The target is a CoA pyrophosphatase from an unclassified member of Candidatus Bathyarchaeota. The site spans strands, helices and loops that mix hydrophobic and charged side chains, and a 63-residue minibinder lies across it with two helices.

Target sequence: MRNHKINELVRALKSFSTEQEANAAVAILLKPDNRDLDVLFVKRAENPRDPWSGQIALPGGKSSPKDRSLKDTVFREVLEETGINLLERCRFLGVTPALRSRLHPEIRILPFIFLLQHEPIIRLNINELERYYWIPIKDLIINERVTRLKPGIRPAFIIGDIKIWGLTYRILKAFFNALGVSRRRNRVSSI

Starting binder: MTEKEKIKKEIAKAFEAFEVIFTKLEDEYLKHEKKASKEFKKAFKKLQRTFNLAHFAYLDLKK

Backbone model:
């Protein structure tokens, strides 16, 4: 385990509180892979009632009345969607600032960051999700660009046919900014 | 700075120091996990879960 990397991640996130005003939670799930960290993404199933239908997203969802806090929301949603039990064999690293959805401004999302300490067995909820991807942080950073997408010209992470834009892009960008990483390759290795 | 704020700052400093030590312990455990007994693995999993919960509480000290 890379002790100094964990300490650096936690230190970068230590200024953010879980008591931010939010009603939804997502998880940035980090998995060590060789010399990098991979992030888990899910592709939302096509659903006419879903405002983010078919988009690449982070696991998570809206709070439920039975959740005691957004911590419970993220644990429940990740387990339901992916089968990953965040109560076991992972390290909680912190949160980043809550972000408001531009499409649905009443939804304010608190991102939680976890480091997984074993290869998870993913049992995807195919009623809600089409597929999943593990994407190295380095690949996200070097593939950031402005491009034409359905809602117009937007910043995005583009890796082959994978397009990460909108709210998910903004969440990841805030996370990378908190870590002090950049688009330049020479900055990526400092993580 | 109020006395309450000073106490919260001191507790947060202590947690941060403990976090460094816990991270070292965690790293050593994971290097040798395959050699650990079933009993020790169960105990460590409980410790790690409790530390994560403490970390959530530590973030609330900063409000």
């Amino acid at each position: 385990m890379r002790n100094h990397k964990i300490n650096e991640l936690v230190r970068a996130l230590k200024s953010f509180s879980t008591e931010q005003e939010a009603n939804a939670a997502v998880a940035i799930l980090l998995k060590p892979d060789n010399r990098d960290l991979d992030v888990l993404f899910v592709k939302r199933a096509e659903n006419p009632r879903d405002p983010w239908s078919g988009q690449i997203a982070l696991p998570g969802g809206k709070s439920s009345p039975k959740d005691r806090s957004l911590k419970d929301t993220v644990f429940r949603e990740v387990l339901e969607e992916t089968g990953i039990n965040l109560l076991e064999r992972c390290r909680f690293l912190g949160v980043t600032p809550a972000l408001r959805s531009r499409l649905h401004p009443e939804i304010r999302i608190l991102p939680f960051i976890f480091l997984l300490q074993h290869e998870p067995i993913i049992r995807l909820n195919i009623n809600e999700l089409e597929r999943y991807y593990w994407i190295p942080i380095k690949d996200l950073i070097i593939n950031e660009r402005v491009t034409r997408l359905k809602p117009g010209i937007r910043p995005a992470f583009i890796i082959g046919d994978i397009k990460i834009w909108g709210l998910t892009y903004r969440i990841l960008k805030a996370f990378f900014n908190a870590l002090g990483v950049s688009r330049r390759r020479n900055r990526v290795s400092s993580i | 700075m109020t006395e309450k704020e000073k106490i919260k700052k001191e507790i947060a400093k202590a947690f941060e120091a403990f976090e460094v030590i816990f991270t070292k312990l965690e790293d050593e455990y994971l290097k040798h996990e395959k050699k650990a007994s079933k009993e020790f693995k169960k105990a460590f999993k409980k410790l790690q879960r409790t530390f994560n919960l403490a970390h959530f509480a530590y973030l609330d000290l900063k409000k």

All structures here are computed, so every effect on binding is a prediction rather than a measurement. Each round alters the baseline, the best design so far.

## Round 1

Binder Asp27 touches target Asn3, and binder Phe56 sits among target Lys71, Phe75, Phe92, Phe112 and Phe114. Binder Asp60 hydrogen-bonds to target Thr18 near the like-charged target Glu19. What does D27H/F56Y/D60Q do?

Prediction: The variant is a far poorer predicted binder, with no reliable placement on the target. Burying tyrosine's hydroxyl in an aromatic pocket may be costly, but the three effects cannot be separated.

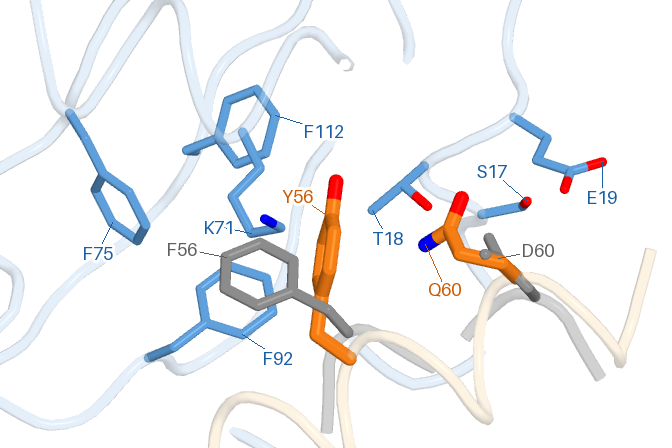
F56Y/D60Q overlaid on the earlier pose near target Thr18, Glu19 and Phe92, with old side chains gray, new ones orange and target residues blue. Here and below, any dashes link polar atoms that lie close in one sampled model; the text goes by what most predictions agree on, which may be fewer bonds.

## Round 2

Binder Glu33 grazes target Arg89, while binder Lys62 hydrogen-bonds to the backbone of target Lys14. How does E33D/K62S fare?

Prediction: The modelled interaction gets much weaker, and the binder's position becomes uncertain. Both side chains lose reach, though their modest contacts hardly explain so large a drop.

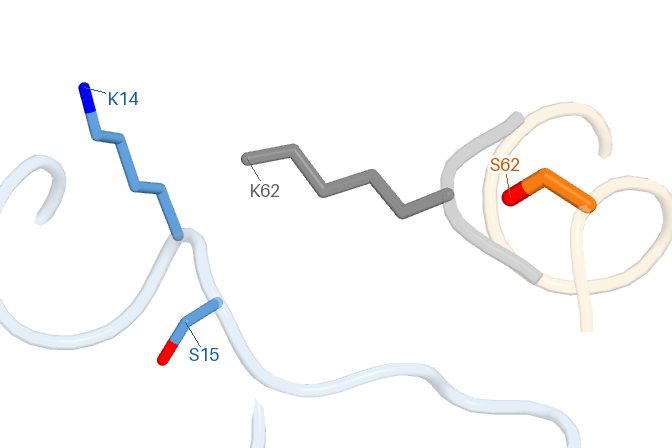
K62S overlaid on the earlier pose beside target Lys14 and Ser15.

## Round 3

Binder Glu19 rests on target Val10 and forms a salt bridge with target Arg91. Binder Arg49 lies against target Leu87. What follows from E19Y/R49K?

Prediction: Expected affinity is about unchanged, and the baseline stays. The tyrosine keeps the valine contact without the salt bridge, and the lysine only brushes the leucine. Binder Asp27 now pairs with target Arg91, which may compensate.

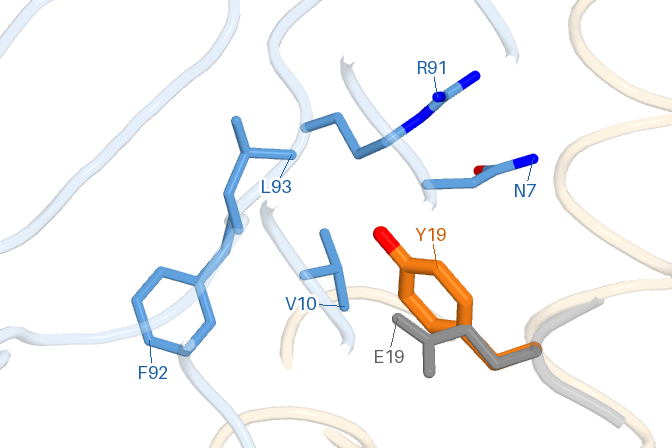
E19Y with target Val10, Arg91 and Leu93.

## Round 4

Binder Glu19 and Arg49 start from those same contacts with target Val10, Arg91 and Leu87. What if E19R/R49D reverses both charges?

Prediction: The pair is computed to be strongly unfavorable, and no dependable complex emerges. The new arginine plausibly repels target Arg91, and the aspartate may repel target Glu88.

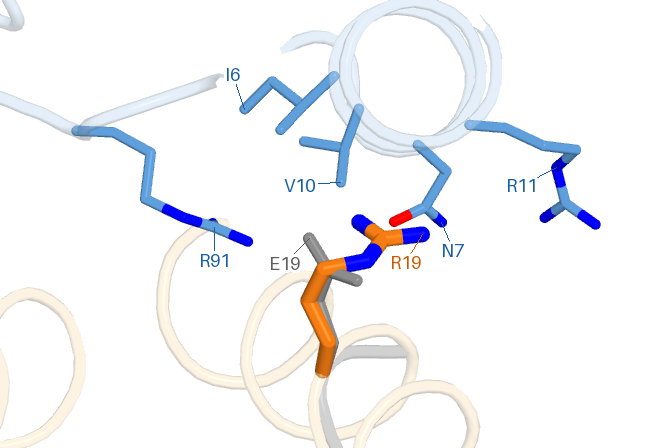
E19R superimposed on the earlier pose near target Val10, Arg11 and Arg91.

## Round 5

Binder Glu19 and Glu26 both pair with target Arg91, the latter also hydrogen-bonding to target Gln117. Binder Phe56 occupies the aromatic pocket. How does E19D/E26Q/F56Y compare?

Prediction: It is expected to reduce affinity sharply, leaving the binding mode unresolved. Shortening one acid and neutralizing the other may loosen the hold on the arginine, and the added hydroxyl could also contribute.

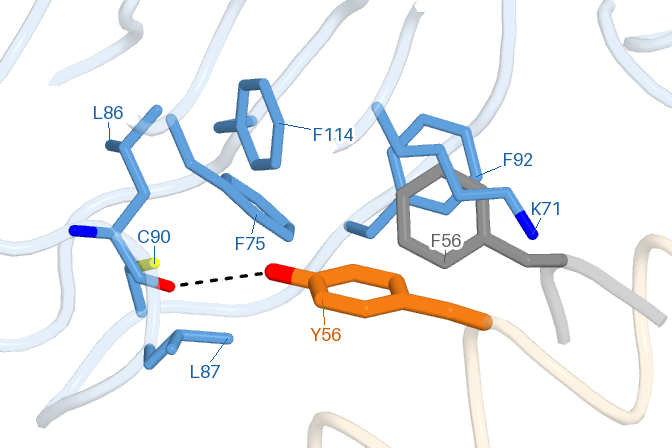
F56Y among target Lys71, Phe75, Phe92 and Phe114.

## Round 6

Binder Glu33 lightly touches target Arg89, and binder Leu59 covers target Thr18 and Phe92. What is the effect of E33N/L59S?

Prediction: The modelled interaction weakens greatly, with no convincing arrangement of the chains. Small, polar serine probably cannot replace leucine's hydrophobic packing, although the asparagine may share responsibility.

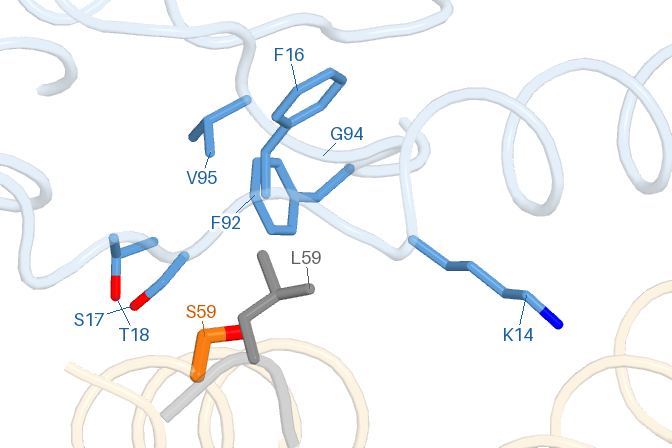
L59S overlaid on the earlier pose near target Lys14, Thr18 and Phe92.

## Round 7

The binder's terminal Lys63 lies against target Glu19 in a salt bridge. What does K63N do?

Prediction: This is a far better predicted binder and becomes the baseline. Binder Asn63 hydrogen-bonds to the backbone of target Lys14 and nestles against target Ser15, Phe16 and Ser17. Binder Leu59 also reaches target Lys14, while binder Lys62 loses its hydrogen bond there. A short amide apparently fits this loop better than a long, charged side chain.

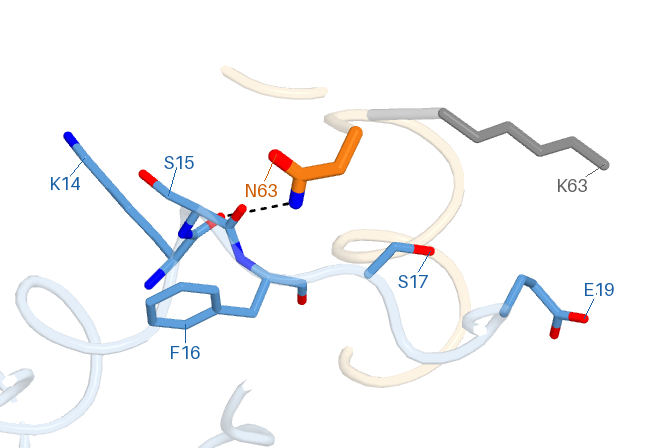
K63N beside target Lys14 through Ser17 and Glu19.

## Round 8

Binder Phe56 fills the aromatic pocket, binder Leu59 touches target Lys14, Thr18 and Phe92, and binder Asn63 holds the target's Lys14 loop. What comes of F56Y/L59M/N63D?

Prediction: The combination is computed to be highly unfavorable and has no trustworthy pose. Aspartate lacks the amide that can donate a hydrogen bond to the loop, a possible cause alongside the pocket hydroxyl and the more flexible methionine.

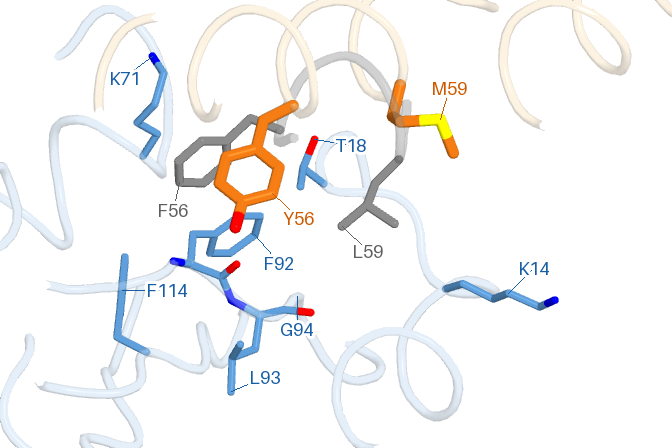
F56Y/L59M superimposed on the earlier pose near target Thr18, Phe92 and Phe114.

## Round 9

Binder Glu26 engages target Arg91 and Gln117, binder Leu30 touches that same glutamine, and binder Leu53 meets target Lys71. How does E26M/L30S/L53E fare?

Prediction: Expected affinity falls steeply, and the binder cannot be placed reliably. Removing a salt bridge, shrinking a leucine and putting charge beside the aromatic pocket could each contribute.

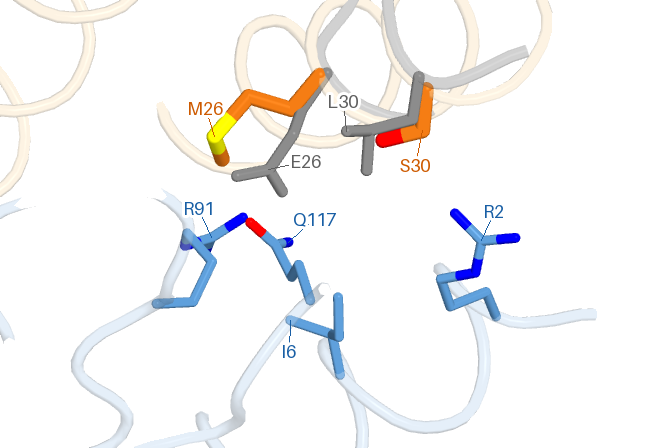
E26M/L30S overlaid on the earlier pose near target Ile6, Arg91 and Gln117.

## Round 10

Binder Phe51 leans on target Arg91. What happens with the larger ring of F51W?

Prediction: The modelled interaction gets weaker. Tryptophan finds no lasting target contact, and target Arg91 also loses its packing with binder Phe22 and its hydrogen bond with binder Thr23. The bulk seems to disturb this cluster, outweighing new contacts with target Lys14.

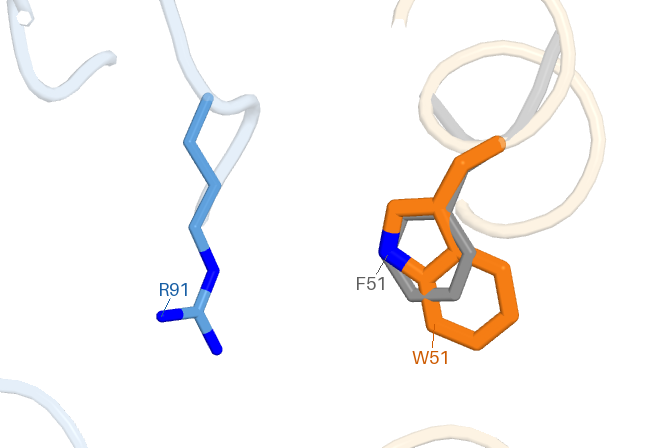
F51W beside target Arg91.

## Round 11

In the baseline, binder Ala12 and Lys45 have no consistent target partner, while binder Leu53 touches target Lys71. What does A12I/K45S/L53F do?

Prediction: It is expected to enhance affinity, and all three replacements are kept. Binder Phe53 contacts target Lys71, Phe75 and Leu87, the serine grazes target Glu88, and the isoleucine has no steady partner. Binder Asp60 gains hydrogen bonds to target Ser17 and the backbone of target Glu19. Broader hydrophobic packing is a plausible reason, though no replacement is tested alone.

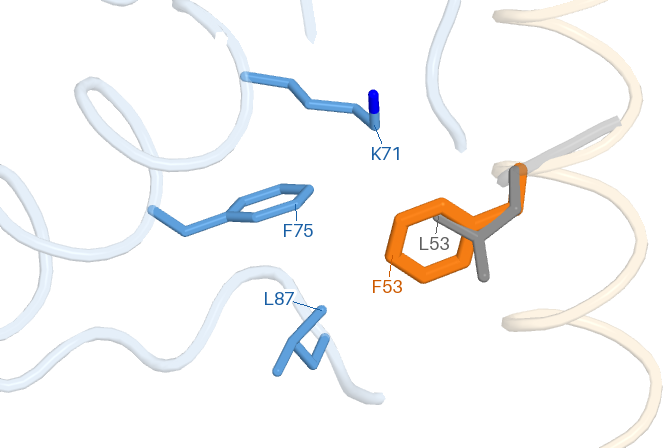
L53F with target Lys71, Phe75 and Leu87.

## Round 12

Binder Asp27 now only skims target Arg2 and Asn3. Binder Gln48 hydrogen-bonds to target Gln117 and the backbone of target Cys90. How does D27I/Q48L compare?

Prediction: The modelled interaction gets stronger, and both replacements join the baseline. The isoleucine rests on target Asn3 and Ile6, and the leucine lies along target Arg89, Cys90 and Arg91. Together, these nonpolar contacts appear to outweigh the lost hydrogen bonds.

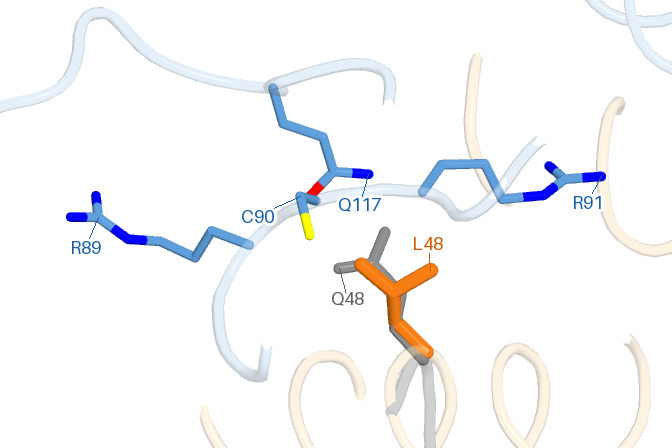
Q48L with target Arg89, Cys90, Arg91 and Gln117.

## Round 13

Binder Glu33 now lies against target His118 and hydrogen-bonds to it. What does E33A change?

Prediction: The variant is a poorer predicted binder. Alanine makes no stable target contact, suggesting that glutamate's reach and hydrogen bond are useful at this edge.

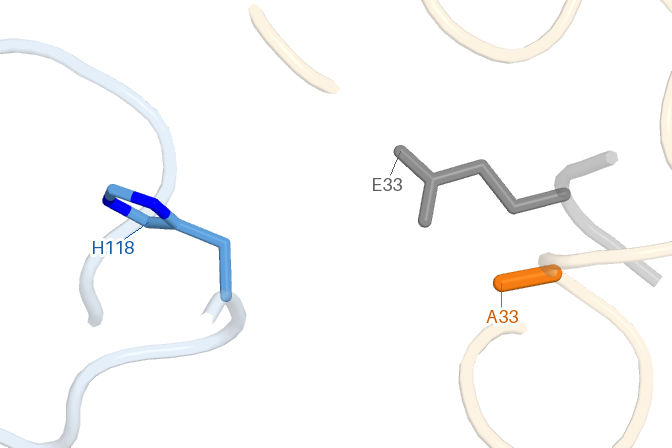
E33A beside target His118.

## Round 14

Binder Glu19 still contacts target Val10 and Arg91, and binder Glu33 holds target His118. What follows from E19Q/E33D?

Prediction: The pair is computed to be very unfavorable, with no well-defined complex. Aspartate may fall short of the histidine, while glutamine gives up a salt bridge that binder position 27, now isoleucine, can no longer take over.

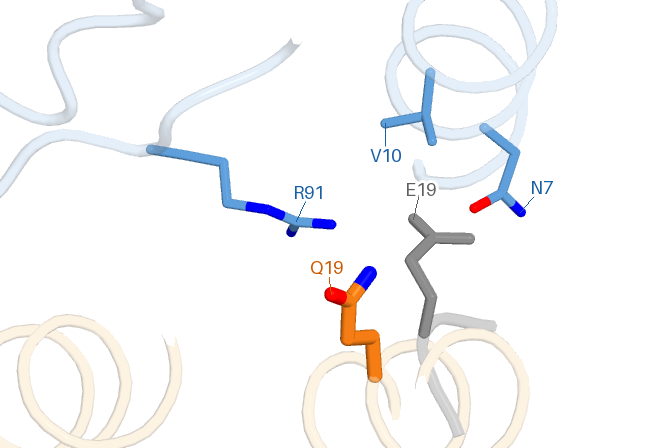
E19Q superimposed on the earlier pose near target Asn7, Val10 and Arg91.

## Round 15

Binder Leu59 touches target Lys14, Thr18 and Phe92. Binder Asp60 hydrogen-bonds along target Ser17, Thr18 and Glu19, close to the last one's negative charge. What does L59Q/D60N do?

Prediction: It is expected to reduce affinity greatly. The glutamine still touches target Thr18 and Phe92 and adds a backbone hydrogen bond with target Ser17, but the asparagine hydrogen-bonds only to target Thr18. Farther away, binder Ile27 loses target Ile6 and binder Glu33 loses target His118. A thinner hydrogen-bond network and added polarity probably cost more than relieving the repulsion gains.

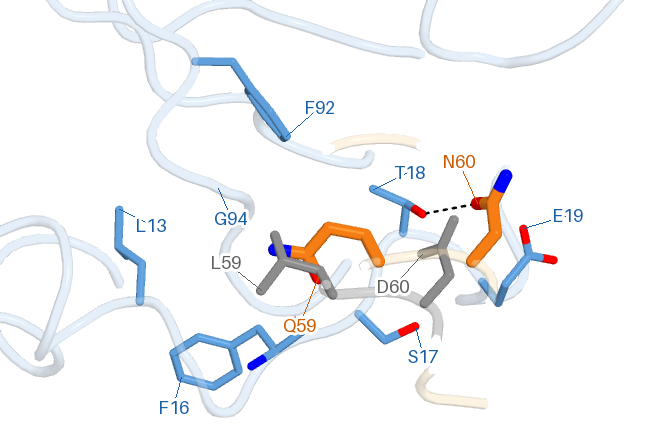
L59Q/D60N with target Ser17, Thr18, Glu19 and Phe92.

## What the predictions favor

The best design comes from round 12. It carries A12I/D27I/K45S/Q48L/L53F/K63N and is a far better predicted binder than the start, with a confidently modelled interface.

Final binder: MTEKEKIKKEIIKAFEAFEVIFTKLEIEYLKHEKKASKEFKKAFSKLLRTFNFAHFAYLDLKN

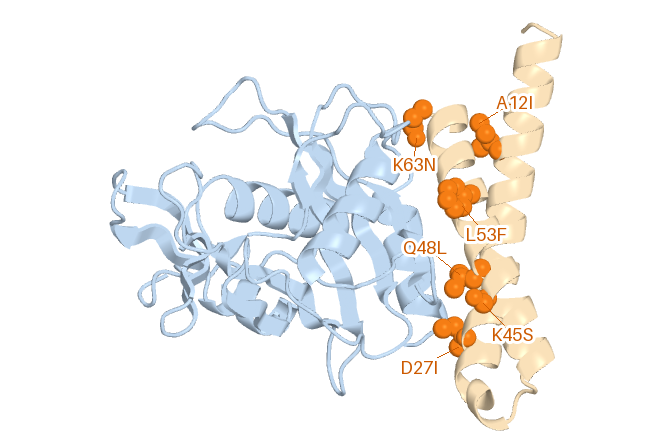
The final complex, with the target pale blue, the binder pale orange and side chains that differ from the start as orange spheres.

The predictions favor hydrophobic cover for the target's Phe75 and Phe92 patch, supplied by binder Phe53, Phe56 and Leu59. Around target Arg91, they favor the binder's acidic Glu19 and Glu26 with its nonpolar Phe22, Leu48 and Phe51, while binder Ile27 covers target Ile6. Binder Asn52 and His55 hydrogen-bond to the target's strand backbone but are never varied.

At the edges, the preferred side chains are polar and of suitable length: binder Glu33 for target His118, and binder Asp60 and Asn63 for the target loop from Lys14 to Glu19.

Single replacements give the clearest guidance, favoring asparagine over lysine at binder position 63 and arguing against tryptophan at 51 or alanine at 33. Combined replacements suggest, less certainly, avoiding tyrosine at 56, polar residues at 59, and lost or reversed negative charge beside target Arg91 unless another acid can step in.